Scientist: Which surface of sigma-70 region 2 from Bacteroidales does this 71-residue minibinder cover? These are the two chains at the start.
Target: MGRPRRTKNEELALEENFKNFFKENYNRFYYYALRFIRDTEICRDIVSDSFHYMWERRDNIVFETARSYMYSHVHHLCIDYLRKEKMKENNADKYLTFILGQSQEELQEQEERIEKIMEIIKALPPTTQKVMELCYFERKKYKEAALILELSESGVRKHIMKGLGKIREEFSVNYKKGRY
Starting binder: MTEEEKIIKKAFGFIISLSKTKPEDVTPEEIEKLSNLLDFLKARLENPDFKILYKAAETVMKRFLIYKMVN

Backbone model:
Amino acid sequence: MGRPRRTKNEELALEENFKNFFKENYNRFYYYALRFIRDTEICRDIVSDSFHYMWERRDNIVFETARSYMYSHVHHLCIDYLRKEKMKENNADKYLTFILGQSQEELQEQEERIEKIMEIIKALPPTTQKVMELCYFERKKYKEAALILELSESGVRKHIMKGLGKIREEFSVNYKKGRY
Amino acid sequence: MTEEEKIIKKAFGFIISLSKTKPEDVTPEEIEKLSNLLDFLKARLENPDFKILYKAAETVMKRFLIYKMVN
């Protein structure tokens, strides 16, 4: 069948190098996992599983890249854990924050900006309001909105320009600093 | 891996990719793909994984919409 790819001495050296890598880096990966998951036992399990995974695939790993390999695998297991276990309940906001790289404050500010835009749209003339709602919140193409509202496509574009003009006017007054 | 798990992984990667893309650099094709993903997820919100993905995709779409409407 298959024969060993390594001599006994080569396998012993690989085991010793892995053992030293484990000792030197375990806490690095443990504290990395703690950035996502506060349950210390889950973090220990993830890191231990990751070292086992790396050992099983040791024939394919260049030792100089082992840390990058471990970070990728630990990260993947942390994401999978958060998706499966914590998303069911009170950790959805933490997961969303992590996925998007945004703070809760940034997400709140975004919601406030959307609410302001919706208020401006509600104050527009009725047809302009309907065009804006169809195109930007219901995601209809201009041709589709034209069909629904019995307007020409150029008529839809005219209403869009009017609505966008009003939004930009209100945002110019209220948000001159820190614009995109 | 189940079909749902494949969809979740693919959607997750796509949403993260767009979240790291400046709104001005997001292509019309990417916006259409995000829009289709939103419709797919909205129809399946009873699945907790799809519900969270929907919120993430919606947040990314809102970021783009704000950019388009303000700029």
């Amino acid at each position: 069948m298959g024969r060993p790819r390594r001599t006994k001495n080569e396998e012993l050296a690989l085991e010793e190098n892995f053992k030293n890598f484990f000792k030197e880096n375990y806490n690095r990966f443990y504290y990395y996992a703690l950035r996502f998951i506060r349950d210390t036992e889950i973090c220990r399990d993830i890191v231990s599983d990751s070292f086992h995974y790396m050992w099983e695939r040791r024939d394919n790993i260049v030792f100089e890249t082992a840390r990058s390999y471990m970070y990728s695998h630990v990260h993947h297991l942390c994401i999978d854990y958060l998706r499966k276990e914590k998303m069911k309940e009170n950790n959805a906001d933490k997961y969303l924050t992590f996925i998007l790289g945004q703070s809760q404050e940034e997400l709140q500010e975004q919601e406030e900006r959307i609410e302001k835009i919706m208020e401006i749209i509600k104050a527009l003339p009725p047809t302009t309001q309907k065009v804006m709602e169809l195109c930007y919140f219901e995601r209809k193409k201009y041709k589709e909105a034209a069909l629904i509202l019995e307007l020409s496509e150029s008529g839809v574009r005219k209403h869009i320009m009017k609505g966008l003009g009003k939004i930009r006017e209100e945002f110019s007054v209220n948000y001159k600093k820190g614009r995109y | 891996m189940t079909e749902e798990e494949k969809i979740i992984k693919k959607a997750f990667g796509f949403i993260i990719s767009l979240s790291k893309t400046k709104p001005e650099d997001v292509t019309p094709e990417e916006i259409e793909k995000l829009s289709n993903l939103l419709d797919f997820l909205k129809a399946r919100l009873e699945n907790p994984d799809f519900k969270i993905l929907y919120k993430a995709a919606e947040t990314v779409m809102k970021r783009f919409l704000i950019y388009k409407m303000v700029n």

Colleague: It covers a largely hydrophobic helical surface with polar and charged residues mixed in. Binder helix 1 lies near the target's Ile79, Tyr95 and Ile99. Helix 2 meets the target's Arg139. Helix 3 makes the longest contact, from the target's Tyr95 past Gln110, Glu111 and Ile114 to Tyr136, Leu164 and Phe171. Everything here, structures and binding outcomes alike, is computed, not measured.

Scientist: Take p.Lys9Arg/p.Ala56Ser first, on binder helices 1 and 3. How does that variant compare with the reference, the starting binder?

Colleague: Predicted binding is essentially unchanged, so the reference stays. Arg9 settles against the target's His76, which Lys9 only approaches. Ser56, like Ala56, stays loosely near Leu96 and Leu100. Both edits are conservative in charge or size, which may be why little changes.

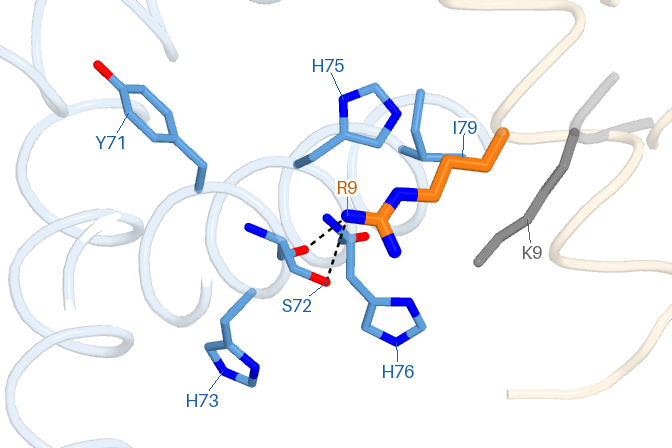
p.Lys9Arg, with the old side chain gray, the new one orange, and target residues including His76 and Ile79 blue. In every panel, a dashed line is a polar contact in that particular model; the text goes by what most predictions agree on, which may be fewer bonds.

Scientist: And p.Lys68Phe, near the end of helix 3?

Colleague: It comes out level with the reference in the prediction and isn't carried forward. The backbone of residue 68 hydrogen-bonds to the target's Arg168 before and after. Neither side chain has a steady target contact, so swapping a charged one for an aromatic one plausibly matters little here.

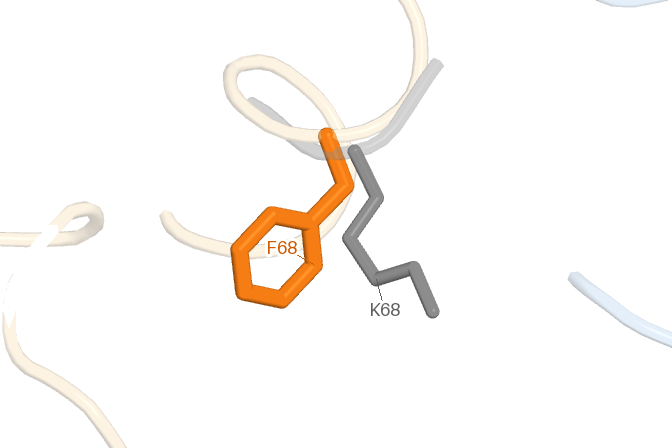
p.Lys68Phe, with no target residue close enough to be drawn.

Scientist: What about p.Phe12Glu, on helix 1?

Colleague: This variant is predicted to bind more tightly, and it becomes the reference. Phe12 lies against the target's Ile79, Tyr95 and Ile99; Glu12 gives up that packing and hydrogen-bonds to Tyr95. A likely reason is that a polar side chain can use the tyrosine's hydroxyl, which phenylalanine cannot.

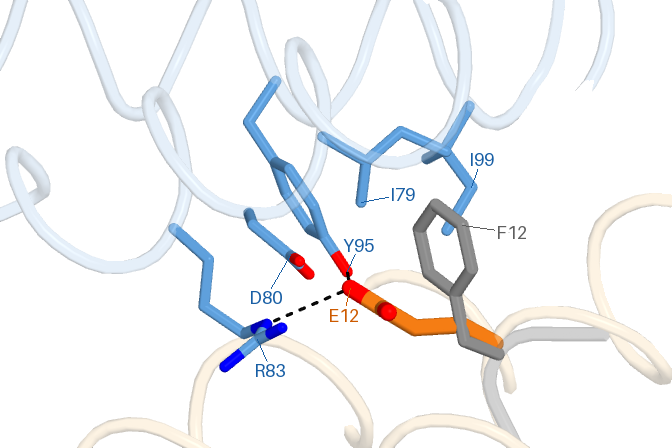
p.Phe12Glu, shown with the target's Ile79, Asp80, Arg83, Tyr95 and Ile99.

Scientist: With Glu12 in place, how does p.Thr59Glu/p.Lys68Phe do on helix 3?

Colleague: There is a predicted gain, and both edits join the reference. Thr59 touches Leu100, and its backbone hydrogen-bonds to Gln110. Glu59 keeps both contacts, reaches Leu107 and adds a side-chain hydrogen bond to Gln110, despite sitting near the like-charged Glu111. Its greater length probably helps. Phe68 still makes only its backbone bond to Arg168. Since that edit alone was neutral in the starting binder, Glu59 is the likelier source of the gain, though not a proven one.

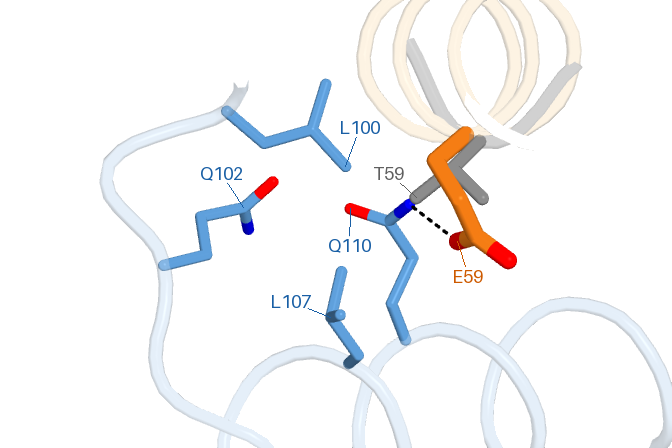
p.Thr59Glu, shown with the target's Leu100, Gln102, Leu107 and Gln110.

Scientist: Next is p.Ile8Leu/p.Ala56Leu, one edit on helix 1 and one on helix 3.

Colleague: It falls behind the reference in the prediction, so neither edit is kept. Leu8 loses Ile8's contact with the target's Arg83. Leu56 touches Tyr95, Leu96 and Leu100 as well as Ala56's partner, Ile99. Meanwhile Ser19 loses its hydrogen bond to the Ile99 backbone and its contact with Leu100, and Glu12 no longer rests on Tyr95. The bulkier Leu56 may disturb these neighbors, but the two edits aren't separated.

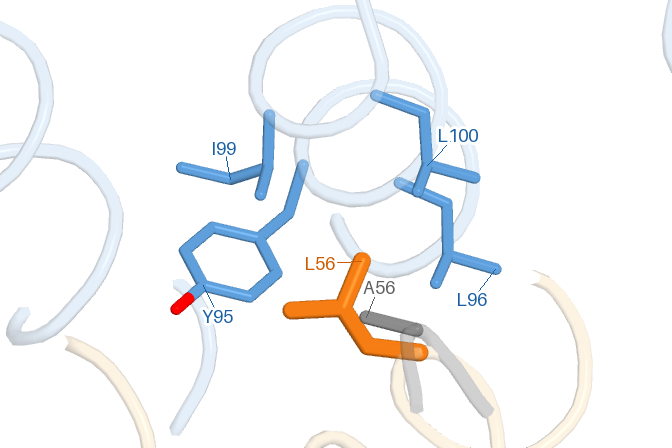
p.Ala56Leu, shown with the target's Tyr95, Leu96, Ile99 and Leu100.

Scientist: How about p.Ser35Gln/p.Ile52Trp, on helices 2 and 3?

Colleague: Predicted binding is weaker, and the reference stands. Trp52 touches the same target residues as Ile52: Lys86, Ala92, Tyr95 and Leu96. Gln35 leans on Arg139 where Ser35 hydrogen-bonds to it, and the nearby Asp39 loses its salt bridge with that arginine. Losing this charge pairing may contribute; which edit is responsible is unclear.

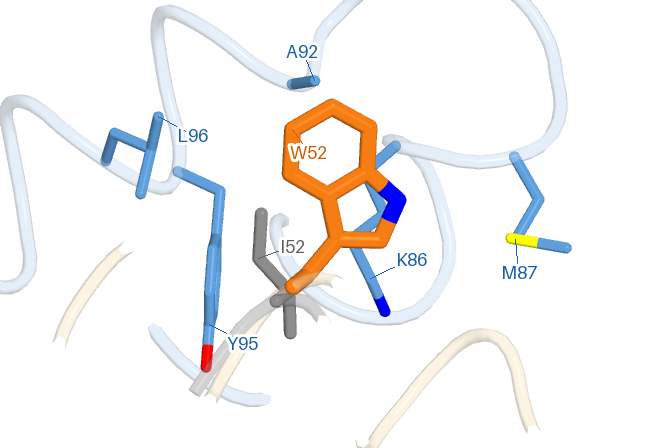
p.Ile52Trp, shown with the target's Lys86, Met87, Ala92, Tyr95 and Leu96.

Scientist: Then p.Glu59Asp/p.Met69Pro, both on helix 3?

Colleague: A large predicted loss; the reference is unchanged. In the reference, Glu59 contacts Leu100, Leu107 and Gln110, while Met69 rests among Ile117, Tyr136, Leu164 and Ile167, with its backbone bonded to Arg168. The variant's placement is too uncertain to read new contacts from. Proline disrupts helices and has no backbone NH to offer, so it is a plausible culprit, but Asp59 could share the blame.

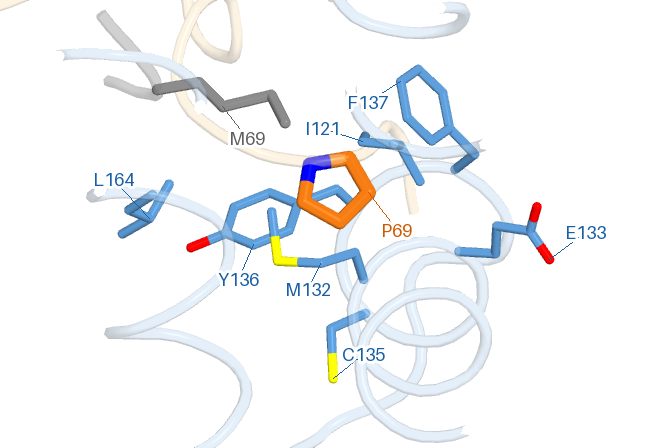
p.Met69Pro, laid onto the earlier design's pose, with the target's Ile121, Met132, Tyr136 and Leu164 among those drawn.

Scientist: What does p.Ser35Asn/p.Arg63Lys do, on helices 2 and 3?

Colleague: Almost nothing, by the prediction, so the reference remains. Asn35 keeps the hydrogen bond to the target's Arg139 and also rests against it. Lys63, like Arg63, is only loosely near Gln110. Both edits preserve polarity or charge, which fits the flat result.

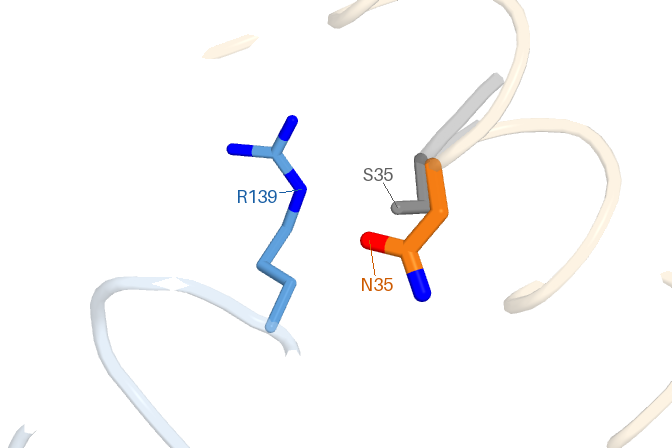
p.Ser35Asn, shown with the target's Arg139.

Scientist: And p.Leu53His, on helix 3?

Colleague: No clear predicted change, so it isn't adopted. Leu53 only skims the target's Tyr95, whereas His53 lies against it and hydrogen-bonds to it. Glu12, however, loses its own packing on Tyr95. The new contact may simply offset the lost one.

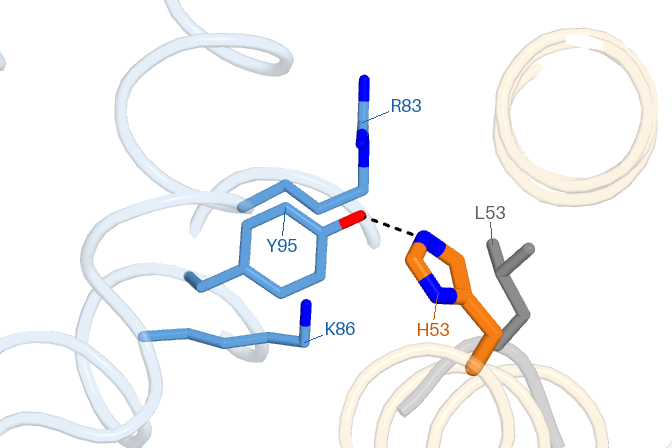
p.Leu53His, shown with the target's Arg83, Lys86 and Tyr95.

Scientist: Position 12 again: p.Glu12Gln?

Colleague: The variant matches the reference in predicted binding, and Glu12 stays. Glu12 has a salt bridge with the target's Arg83 and a hydrogen bond to Tyr95, but sits near the like-charged Asp80. Gln12 hydrogen-bonds to all three. Removing the charge probably costs the salt bridge and relieves the repulsion, leaving a balance.

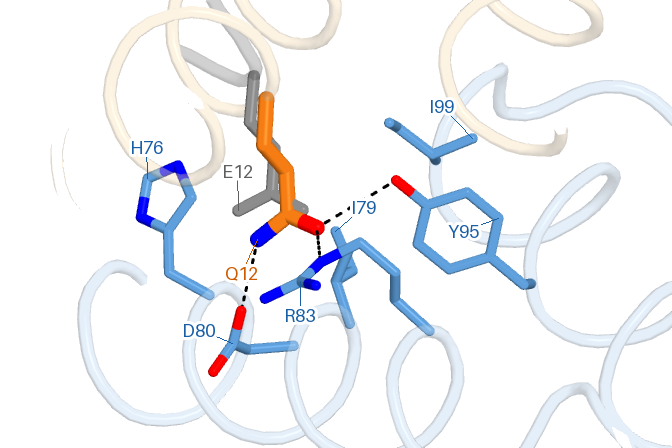
p.Glu12Gln, shown with the target's His76, Ile79, Asp80, Arg83, Tyr95 and Ile99.

Scientist: Consider p.Ser35Phe/p.Ile66Leu, on helices 2 and 3.

Colleague: It is predicted to bind far more weakly, and the reference holds. Ser35 hydrogen-bonds to Arg139, and Ile66 fits against Gln110, Arg113, Ile114 and Ile117. No reliable pose shows what replaces those contacts. Phe35 cannot make the side-chain hydrogen bond, which may hurt, but the effect of Leu66 can't be split off.

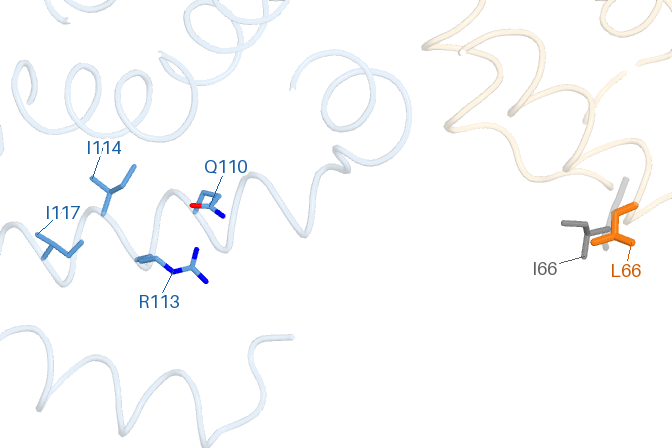
p.Ile66Leu, shown with the target's Gln110, Arg113, Ile114 and Ile117.

Scientist: What of p.Glu12Ser/p.Ile52Val, on helices 1 and 3?

Colleague: A predicted loss, so neither edit is retained. Ser12 drops Glu12's bonds to Arg83 and Tyr95 and its contact with Ile79. Val52 keeps Ala92 and Tyr95 but loses Lys86 and Leu96. Both new side chains are smaller, and shorter reach is a reasonable explanation, though the shares are unknown.

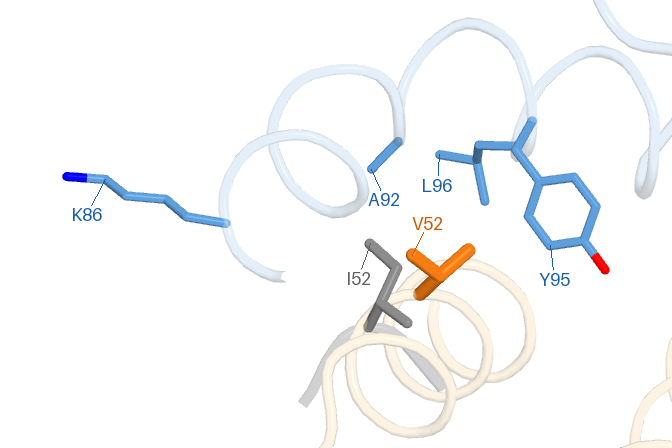
p.Ile52Val, shown with the target's Lys86, Ala92, Tyr95 and Leu96.

Scientist: How does p.Leu53Gln/p.Phe68Pro fare on helix 3?

Colleague: Very poorly: a large predicted loss, with the reference kept. Leu53 has only a loose contact with Tyr95, while Phe68 offers its backbone bond to Arg168. The variant's pose is unreliable, so its contacts are unknown. Proline's poor fit within a helix is the likelier problem, though Gln53 isn't tested alone.

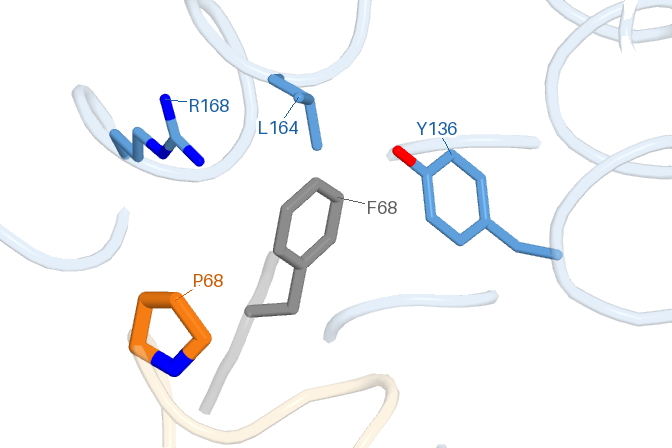
p.Phe68Pro, laid onto the earlier design's pose, with the target's Tyr136, Leu164 and Arg168.

Scientist: And p.Glu12Leu/p.Glu59Asp, on helices 1 and 3?

Colleague: Predicted binding is much weaker, so both glutamates stay. They supply polar contacts to Tyr95 and Arg83 from position 12, and to Gln110 from position 59. Leu12 cannot hydrogen-bond through its side chain, and Asp59 is shorter; either could matter. Without a trustworthy pose, the contacts don't settle it.

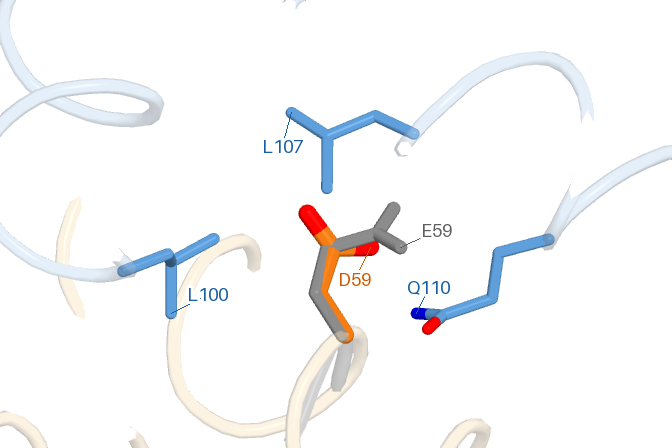
p.Glu59Asp, laid onto the earlier design's pose, with the target's Leu100, Leu107 and Gln110.

Scientist: Now p.Ser35Asn/p.Met61Tyr, on helices 2 and 3.

Colleague: The variant comes out ahead in the prediction and becomes the reference. Met61 only brushes the target's Arg139. Tyr61 lies against Arg139 and Tyr136, and its side chain hydrogen-bonds to the Tyr136 backbone. Asn35 now bonds to Arg139 through its backbone. Tyrosine's mix of aromatic ring and hydroxyl plausibly suits this spot. Asn35 was neutral alongside Lys63 earlier, which points toward Tyr61 without isolating it.

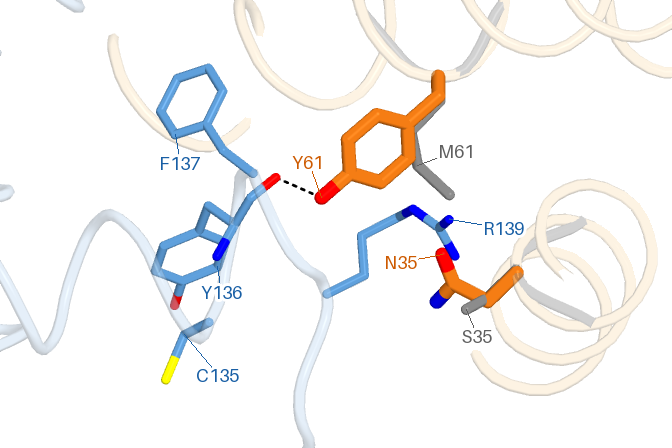
p.Ser35Asn/p.Met61Tyr, with the old binder laid onto the new pose and the target's Cys135, Tyr136, Phe137 and Arg139.

Scientist: From there, p.Leu45Gln/p.Ile52Thr, in a loop and on helix 3?

Colleague: Predicted binding holds level, and the reference stays. Residue 45 has no steady target contact either way. Thr52 keeps Tyr95 but loses Ala92 and Leu96. Those losses would suggest a penalty, so the contacts don't explain the result.

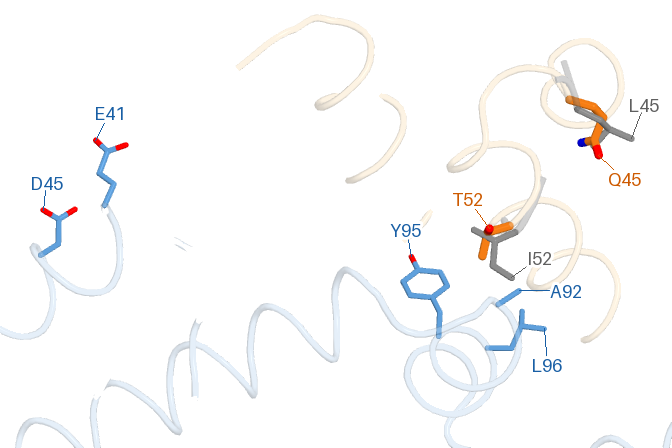
p.Ile52Thr, shown with the target's Glu41, Asp45, Ala92, Tyr95 and Leu96.

Scientist: Which design is best overall, then?

Colleague: The one carrying p.Phe12Glu/p.Ser35Asn/p.Thr59Glu/p.Met61Tyr/p.Lys68Phe, with a large predicted gain over the starting binder.
Final binder: MTEEEKIIKKAEGFIISLSKTKPEDVTPEEIEKLNNLLDFLKARLENPDFKILYKAAEEVYKRFLIYFMVN

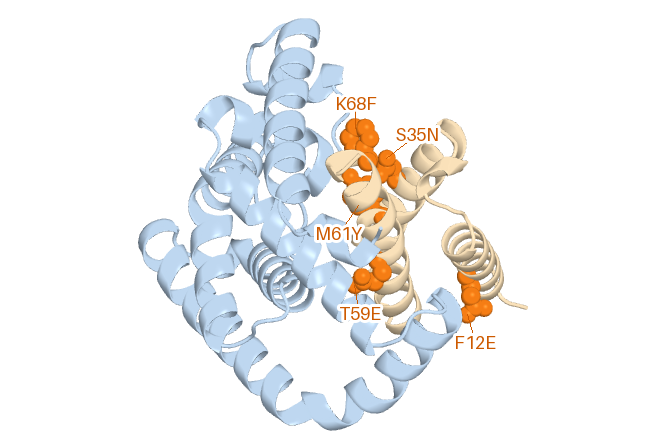
The whole final complex, with the target pale blue, the binder pale orange, and side chains that differ from the start as orange spheres.

Scientist: So what does this target want from a binder?

Colleague: The predictions favor helix 3 as the main contact, with helices 1 and 2 supporting it. At position 12, they favor a polar side chain long enough to reach Tyr95 and Arg83: glutamate beats phenylalanine, and glutamine matches it. Serine and leucine there appear only in losing pairs.

At position 59, glutamate looks best, reaching Gln110 while touching Leu100 and Leu107; aspartate appears only in two heavily losing pairs. Tyrosine at 61 looks favorable against Tyr136 and Arg139. Ile66, Met69 and Val70 supply hydrophobic contacts toward Ile114, Ile117, Leu164 and Phe171. Lys62 pairs with Glu111, and Asp39 with Arg139, though neither is tested by an edit.

Position 35 tolerates serine or asparagine; glutamine and phenylalanine occur only in losing pairs. Position 56 seems to prefer a small residue, with the same caution. At 52, threonine is tolerated, so isoleucine isn't strictly required. Above all, the predictions argue against proline at 68 or 69, near the end of helix 3, even though each was tried alongside another edit.